A patch of protein surface that mixes prolines and small aliphatic groups with charged side chains poses a double problem: a partner must cover the nonpolar atoms while compensating any charges it takes out of water. The transcriptional regulator MraZ of Maridesulfovibrio salexigens presents such a site.

The target sequence is: MKFRGHAHRSMDAKGRLMLTPEYRDQVYSDSPDGCVTLTIFEGNIVGFTPPDWAILEEKLTSIKSPSRKLRNFIRIIISGSEEVSLDKQGRITIPSYLRKSGKLDKDVVLAGVGDRFEIWDKREYEALLEQDFDDVSDELAECGVELPF

The starting minibinder, 93 residues long, is: GPAVVLDARELGTDLRLEDGRLTVSQDGASFTVDADRFAQWLSGSKFDVEFTSDNLIVVRKRDGTAPTASDIRDFVVRYRYFVRRLLRKAAAQ

Co-folded model of the target and the binder:
């Protein structure tokens, strides 16, 4: 898995955000040019290395006869995507339309979720941590997963 | 671990390997790259890629398991991404 853990960051007035050294290393391992593809998903910004984005994009565009709702979902994710580069200080610039879509303010959280990372508004991330998950055990069991805790 | 050998011509490219360098051609355009570097980029975190001769691409999984059909489809998308990107860079210079 490429992206793990979380980190608090401050975004500057131009929308620049410093990736952690660990995330920068993962980006360069998969993208020698230091590029990341950003898009919007479920109210948050998600980031992929460009070859991983290419795999997802191929799968989404290969769906035959998608419903209107699925077509619009795919449209939002693909048309909302933009490739950005790490600068010399290890920052990416988040386009203003993505900052607006993700409702990002100065304080953000980088969260690694496997083959992608996410950029959250800090307050939204903190609210997520307080969410009640009492009912997910049954859903996990239906998927064949039993937590050891 | 188990390997799958792919023919670059079936992927729409021609690979020529000479003195540790690859010349990759598609539709009359080409680029040249160090073979070990290109293998490293194609490998990423999931694969272990080797170029042994013209047009042969040897693909293994880094975890030692056999590549599945889904793994190979994902590899082909990855391969085409890098070929396209490097051809675009070559054309811009």
């Amino acid at each position: 898995m490429k992206f793990r853990g979380h980190a608090h960051r401050s975004m500057d007035a131009k929308g620049r955000l410093m990736l952690t050294p660990e995330y920068r290393d993962q980006v360069y391992s998969d993208s020698p040019d230091g590029c990341v593809t950003l898009t919007i998903f479920e109210g948050n910004i998600v980031g992929f290395t460009p070859p991983d984005w290419a795999i997802l994009e191929e799968k989404l565009t290969s769906i035959k006869s998608p419903s209107r709702k699925l077509r619009n979902f795919i449209r939002i994710i693909i048309s909302g995507s933009e490739e950005v580069s790490l600068d010399k200080q290890g920052r990416i610039t988040i386009p203003s339309y993505l900052r607006k879509s993700g409702k990002l303010d100065k304080d953000v959280v980088l969260a690694g979720v496997g083959d992608r990372f996410e950029i959250w508004d800090k307050r939204e991330y903190e609210a997520l941590l307080e969410q009640d998950f009492d009912d997910v055990s049954d859903e996990l069991a239906e998927c064949g997963v039993e937590l050891p805790f | 671990g188990p390997a799958v050998v792919l023919d670059a011509r079936e992927l729409g490219t021609d690979l020529r390997l000479e003195d540790g360098r690859l010349t990759v051609s598609q539709d009359g355009a080409s680029f040249t790259v160090d073979a070990d570097r290109f293998a490293q980029w194609l490998s990423g975190s999931k694969f272990d890629v080797e170029f042994t001769s013209d047009n042969l691409i040897v693909v293994r999984k880094r975890d030692g398991t056999a590549p599945t059909a889904s793994d190979i489809r994902d590899f082909v998308v990855r391969y085409r991404y890098f070929v396209r990107r490097l051809l675009r860079k070559a054309a811009a210079q």

Every structure and outcome here comes from prediction rather than measurement.

The binder's second helix supplies most of the initial interface. Its Val77, Tyr81 and Phe82 cover a patch formed mainly by target Pro50, Pro51, Ala54 and Ile55, while its Asp74, Arg78, Arg85 and Lys89 form salt bridges. Trp41, on its first helix, rests against target Pro32. Each variant is built from, and compared with, the best design so far, the incumbent.

As a result of G44A and Y81R, predicted affinity falls sharply. In the incumbent, binder loop residue Gly44 grazes target Ser29 and Asp30, and Tyr81 covers target Pro50, Pro51 and Ala54. The variant cannot be placed reliably. A charge on that nonpolar patch is plausibly costly, although the loop may also miss the flexibility of glycine.

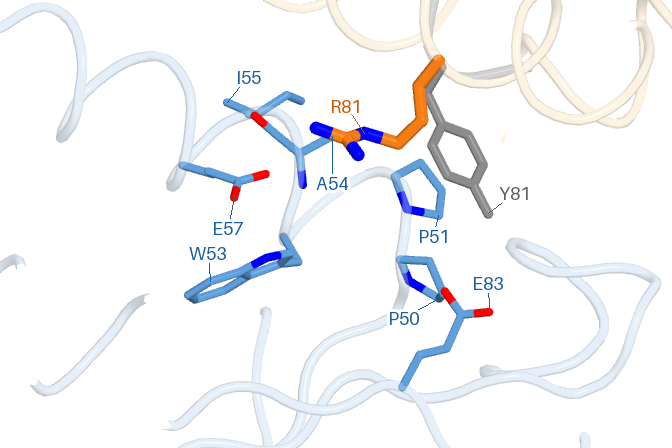
Y81R laid onto the earlier pose near target Pro50, Pro51 and Ala54, with the old side chain gray, the new one orange and target residues blue. Only one of the repeated predictions is pictured each time, with dashes for its possible hydrogen bonds; the text goes by what most predictions agree on, which may be fewer bonds.

Following V77I and R78N, the modelled complex shows greatly impaired binding. Binder Val77 normally sits against target Ala54, Ile55 and Glu58, while Arg78 pairs with target Asp30 and lies on Pro51. No dependable pose emerges, and either added bulk or lost charge could be responsible.

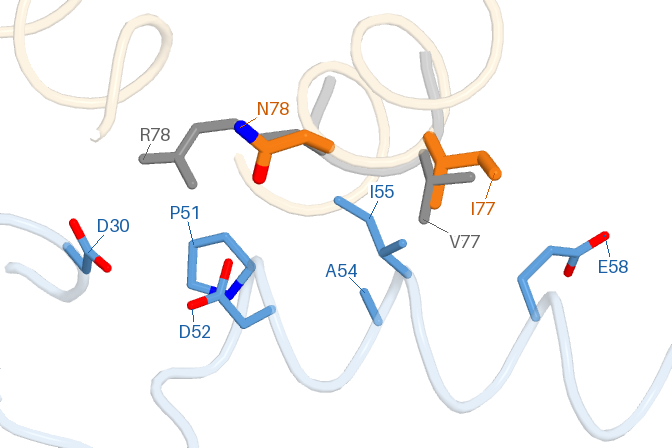
V77I and R78N with target Asp30, Pro51, Ala54, Ile55 and Glu58.

When the variant with R37Q and S45G is assessed, it is predicted to bind more strongly than the incumbent. Binder position 37, in the first helix, has no lasting target contact with either side chain, and loop position 45 merely loses a glancing touch with target Lys2. The contacts do not explain the gain. Both changes are carried forward.

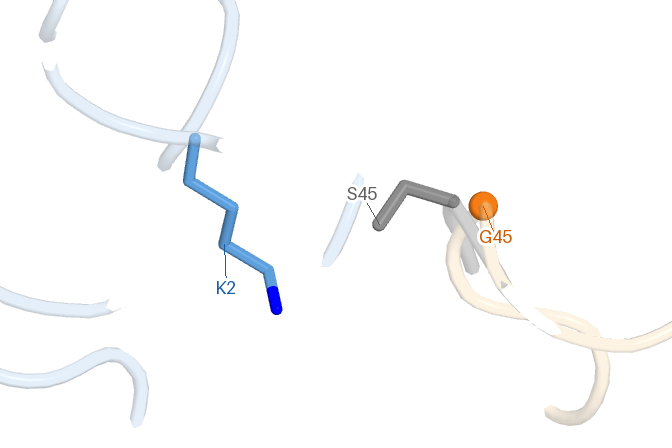
S45G beside target Lys2.

W41L is likely a wash for predicted binding. Leucine rests on target Pro32 as tryptophan does, suggesting that a smaller hydrophobic group can serve for this contact. The incumbent keeps Trp41.

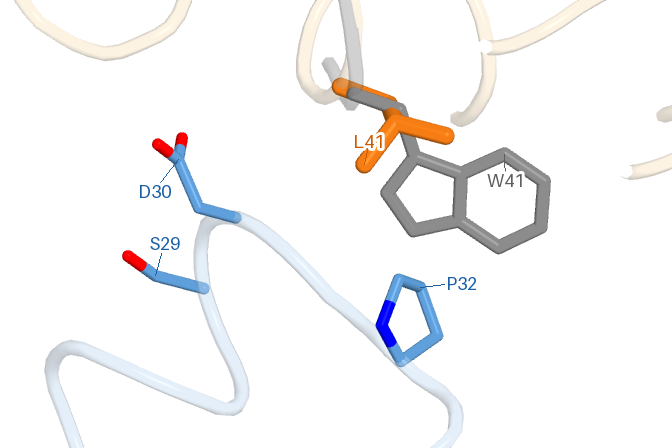
W41L with target Ser29, Asp30 and Pro32.

The variant with D74I and Y81F is expected to engage the target far less strongly than the incumbent. Binder Ile74 still meets target Ile55 but cannot form aspartate's salt bridge to Lys59. Binder Phe81 keeps target Pro50 and Pro51 but loses Ala54. The missing charge pair is a reasonable suspect, though its effect is not isolated.

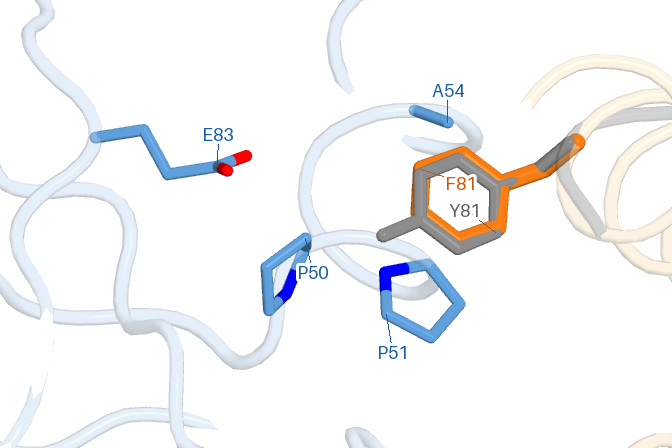
Y81F with target Pro50, Pro51, Ala54 and Glu83.

As a result of W41L and V77F, computed affinity drops steeply. The binder no longer finds a well-defined position. Since W41L alone is tolerated, suspicion falls on binder Phe77, whose ring is probably too large for the space against target Ala54, Ile55 and Glu58.

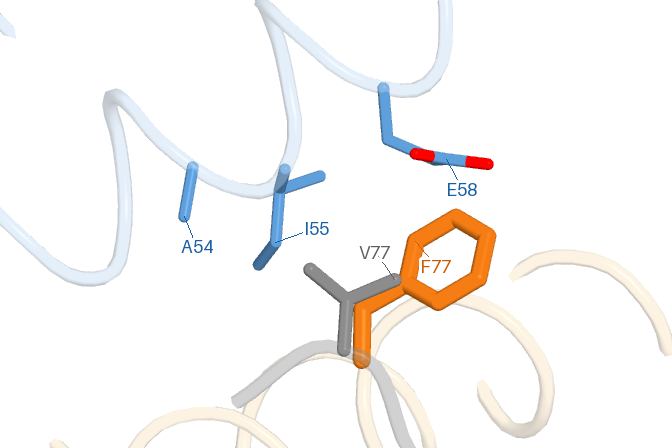
V77F with target Ala54, Ile55 and Glu58.

Following V49A and V77I, the complex shows impaired binding in the prediction. Binder Ile77 meets the same target residues as valine, and strand position 49 has no persistent target contact before or after, so the contacts offer no clear cause. The extra carbon may crowd the interface, or alanine may loosen the binder's own packing.

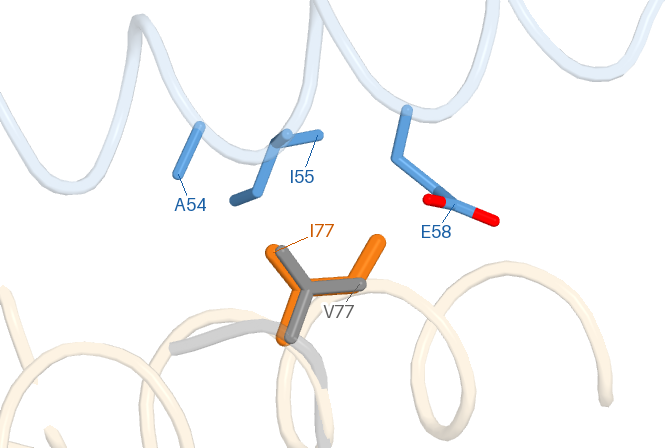
V77I with target Ala54, Ile55 and Glu58.

Assessed against the target, the variant with D74A and R78M is predicted to bind much more weakly. In this incumbent, binder Arg78 pairs with target Asp52 as well as Asp30, despite the nearby positive charge of Lys2, and binder Asp74 pairs with target Lys59. Neither replacement can make a salt bridge, which may be why no convincing pose remains.

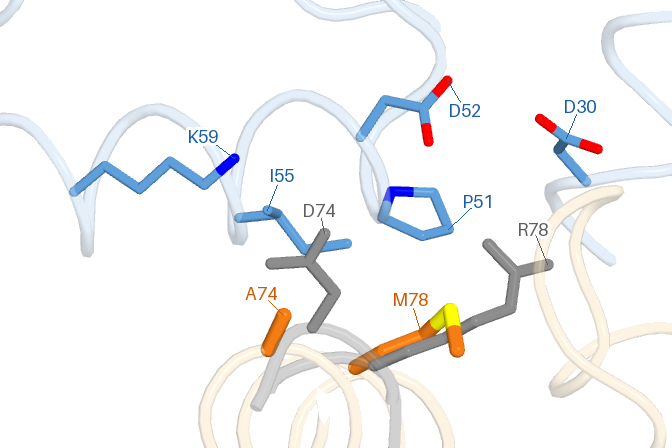
D74A and R78M with target Asp30, Pro51, Asp52, Ile55 and Lys59.

Combining F75V with F82Q is likely a major setback for modelled binding. Binder position 75 makes no stable target contact, but position 82 trades packing on target Pro51 for a faint touch with Asp30. Binder Tyr81 also loses target Ala54, and Arg85 its bridge to target Glu83, although Arg78 and Arg85 gain some packing. A polar amide probably covers proline poorly, and Val75 may disturb the binder internally.

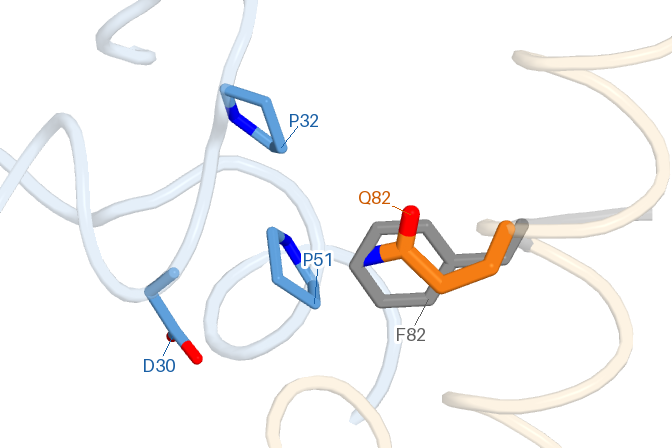
F82Q with target Asp30, Pro32 and Pro51.

The variant with R78H and R85F is computed to engage the target much less strongly than the incumbent. Binder His78 touches target Pro51 and Ile55 and hydrogen-bonds to Asp52, while binder Phe85 lies against target Pro32 and Asp33. These contacts apparently cannot replace the arginines' salt bridges to target Asp30, Asp52, Asp33 and Glu83. Binder Tyr81 also leaves target Ala54.

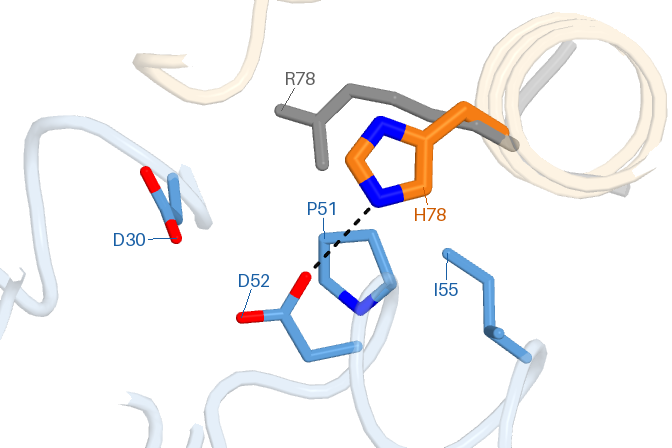
R78H with target Asp30, Pro51, Asp52 and Ile55.

As a result of V77A and F82M, predicted affinity decreases greatly. Binder Ala77 scarcely reaches target Ile55 and Glu58 and loses Ala54. Binder Met82 packs against target Pro32 and Pro51, and the first helix gains hydrogen bonds to target Tyr28 and Ser29. An underfilled space at position 77 could outweigh these additions, as could losing the rigid ring at 82.

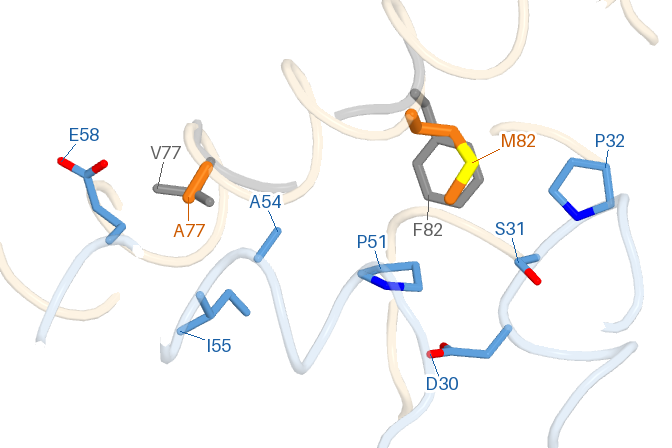
V77A and F82M with target Pro32, Pro51, Ala54, Ile55 and Glu58.

Following S70E and K89N, the modelled complex shows improved binding. Binder Ser70, in the second helix, has no regular partner, whereas the longer, negative glutamate forms a salt bridge with target Lys59. Binder position 89 exchanges a salt bridge with target Asp33 for a hydrogen bond. The new charge pair is an appealing explanation, but either change may contribute, and both are kept.

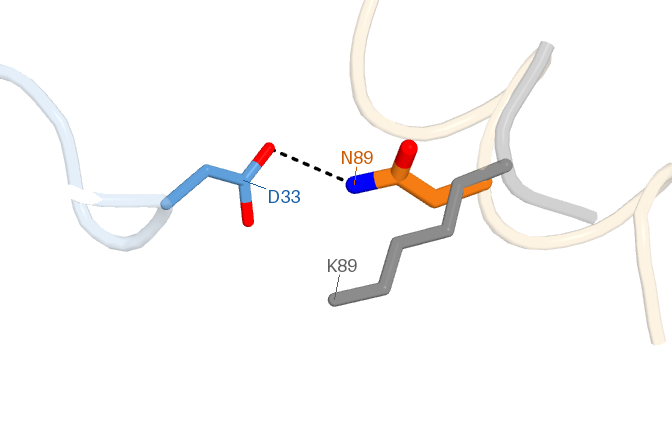
K89N beside target Asp33.

When the Y81W variant is assessed, it is predicted to bind more strongly than the incumbent. The larger indole retains target Pro50, Pro51 and Ala54 and extends to Ser31 and Pro32, spanning a helix and a loop. Binder Trp41 and Phe82 also gain contact with that loop. Broader, more continuous packing probably accounts for the gain, and Trp81 joins the incumbent.

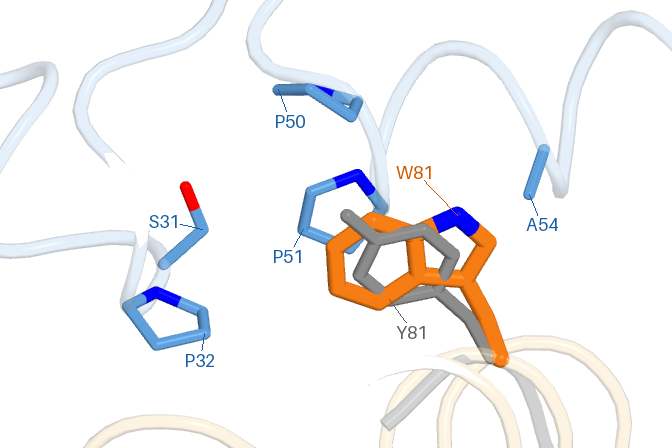
Y81W with target Ser31, Pro32, Pro50, Pro51 and Ala54.

R78Y is likely a severe setback for computed binding. Tyrosine lies on target Pro50 and Pro51 but gives up the salt bridges to Asp30 and Asp52. The binder shifts, making new contacts elsewhere while its Glu70 parts from target Lys59. This suggests that arginine helps set the orientation of the whole helix.

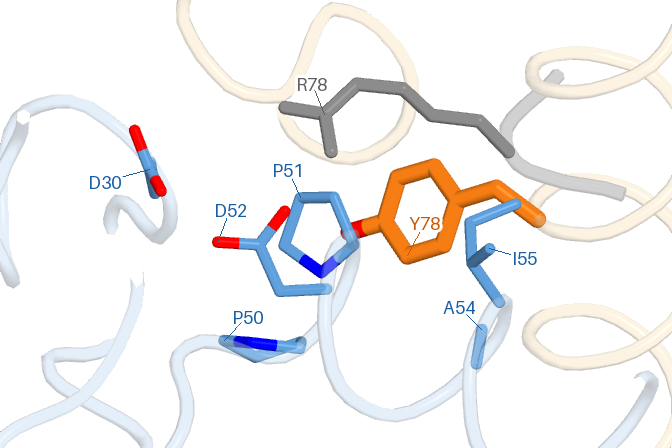
R78Y with target Asp30, Pro50, Pro51 and Asp52.

The variant with Q40N and V77I is expected to engage the target less strongly than the incumbent. Binder position 40, in the first helix, loses a marginal contact with target Ser29. Binder Ile77 keeps valine's partners, yet Trp41, Trp81 and Phe82 all withdraw from target Ser31. Isoleucine may prop the surfaces apart, although it is not tested alone.

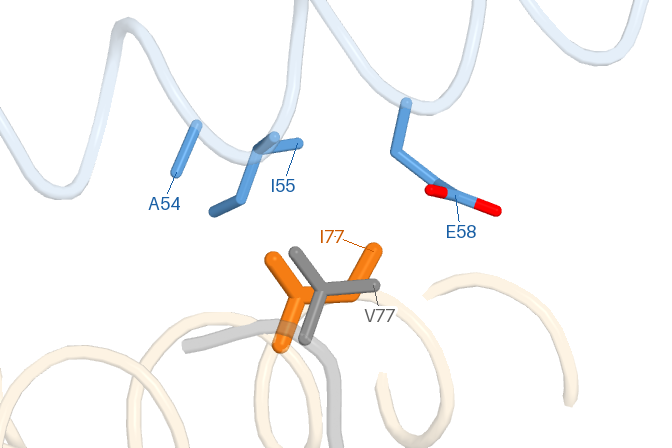
V77I beside target Ala54, Ile55 and Glu58.

As a result of D74Y and R85D, predicted affinity falls steeply. The variant has no trustworthy pose, so the reasoning rests on the incumbent. Binder Tyr74 cannot form the salt bridge to target Lys59, and Asp85 would put a negative charge where arginine pairs with target Asp33 and Glu83, presumably turning attraction into repulsion.

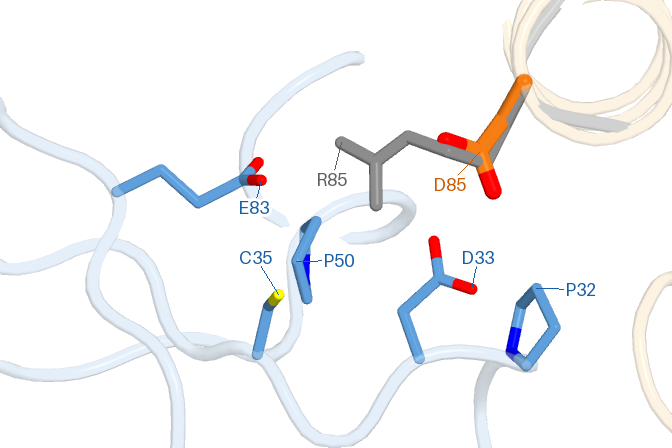
R85D laid onto the earlier pose near target Pro32, Asp33 and Glu83.

Following W41K, the modelled complex shows severely impaired binding. Lysine hydrogen-bonds to the backbone of target Tyr28 and Ser29 but abandons tryptophan's packing on Asp30, Ser31 and Pro32. Binder Trp81 and Phe82 also lose target Ser31. Given the earlier tolerance of leucine, this position seems to need hydrophobic cover for the loop.

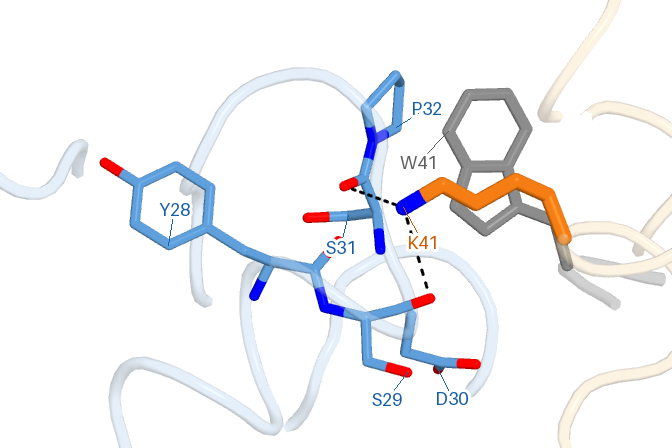
W41K with target Tyr28, Ser29, Asp30, Ser31 and Pro32.

Assessed against the target, the R78N variant is predicted to bind far more weakly than the incumbent. The short, neutral asparagine touches target Pro51 and Ile55 but forms no salt bridge with Asp30 or Asp52, and the binder's Trp41 and Trp81 lose some loop contact. As with tyrosine, packing seems a poor substitute for a long, positive side chain.

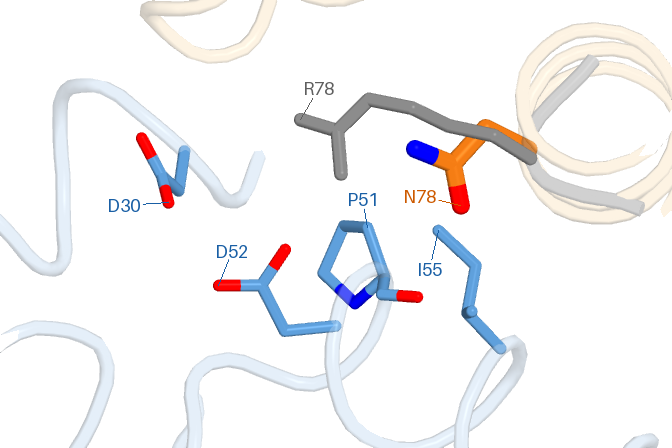
R78N with target Asp30, Pro51, Asp52 and Ile55.

The best design overall carries R37Q, S45G, S70E, Y81W and K89N. Its interface is modelled with confidence, and its predicted binding is far better than that of the starting design.

Its sequence is: GPAVVLDARELGTDLRLEDGRLTVSQDGASFTVDADQFAQWLSGGKFDVEFTSDNLIVVRKRDGTAPTAEDIRDFVVRYRWFVRRLLRNAAAQ

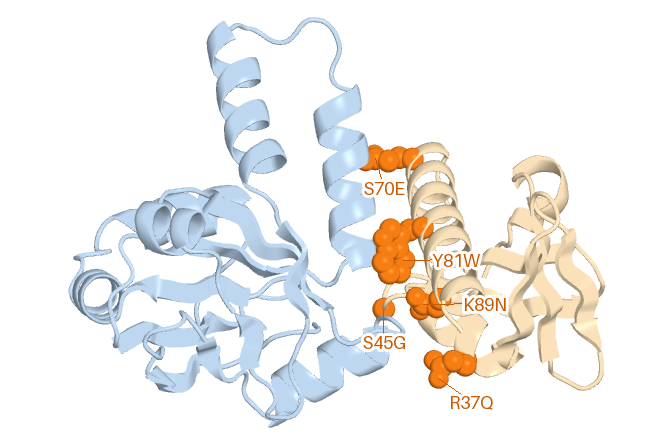
The final complex, with the target pale blue, the binder pale orange and side chains that differ from the start as orange spheres.

For this site, the predictions favor a hydrophobic center bordered by complementary charges. The center calls for tryptophan at binder position 81, spanning target Pro32, Pro50 and Pro51, and a hydrophobic residue at 41 over the target loop. Paired changes also point to phenylalanine at binder position 82 and to valine at 77, against target Ala54, Ile55 and Glu58.

At the border, the clearest preference is binder Arg78 facing target Asp30 and Asp52. With less direct support, the predictions favor binder Arg85 facing target Asp33 and Glu83, and acidic residues at 70 and 74 facing target Lys59, while a neutral amide suffices at binder position 89. They disfavor neutralizing or reversing the binder's charges at 74, 78 and 85, resizing its position 77, and placing charged or strongly polar side chains where its aromatic rings cover the target's prolines.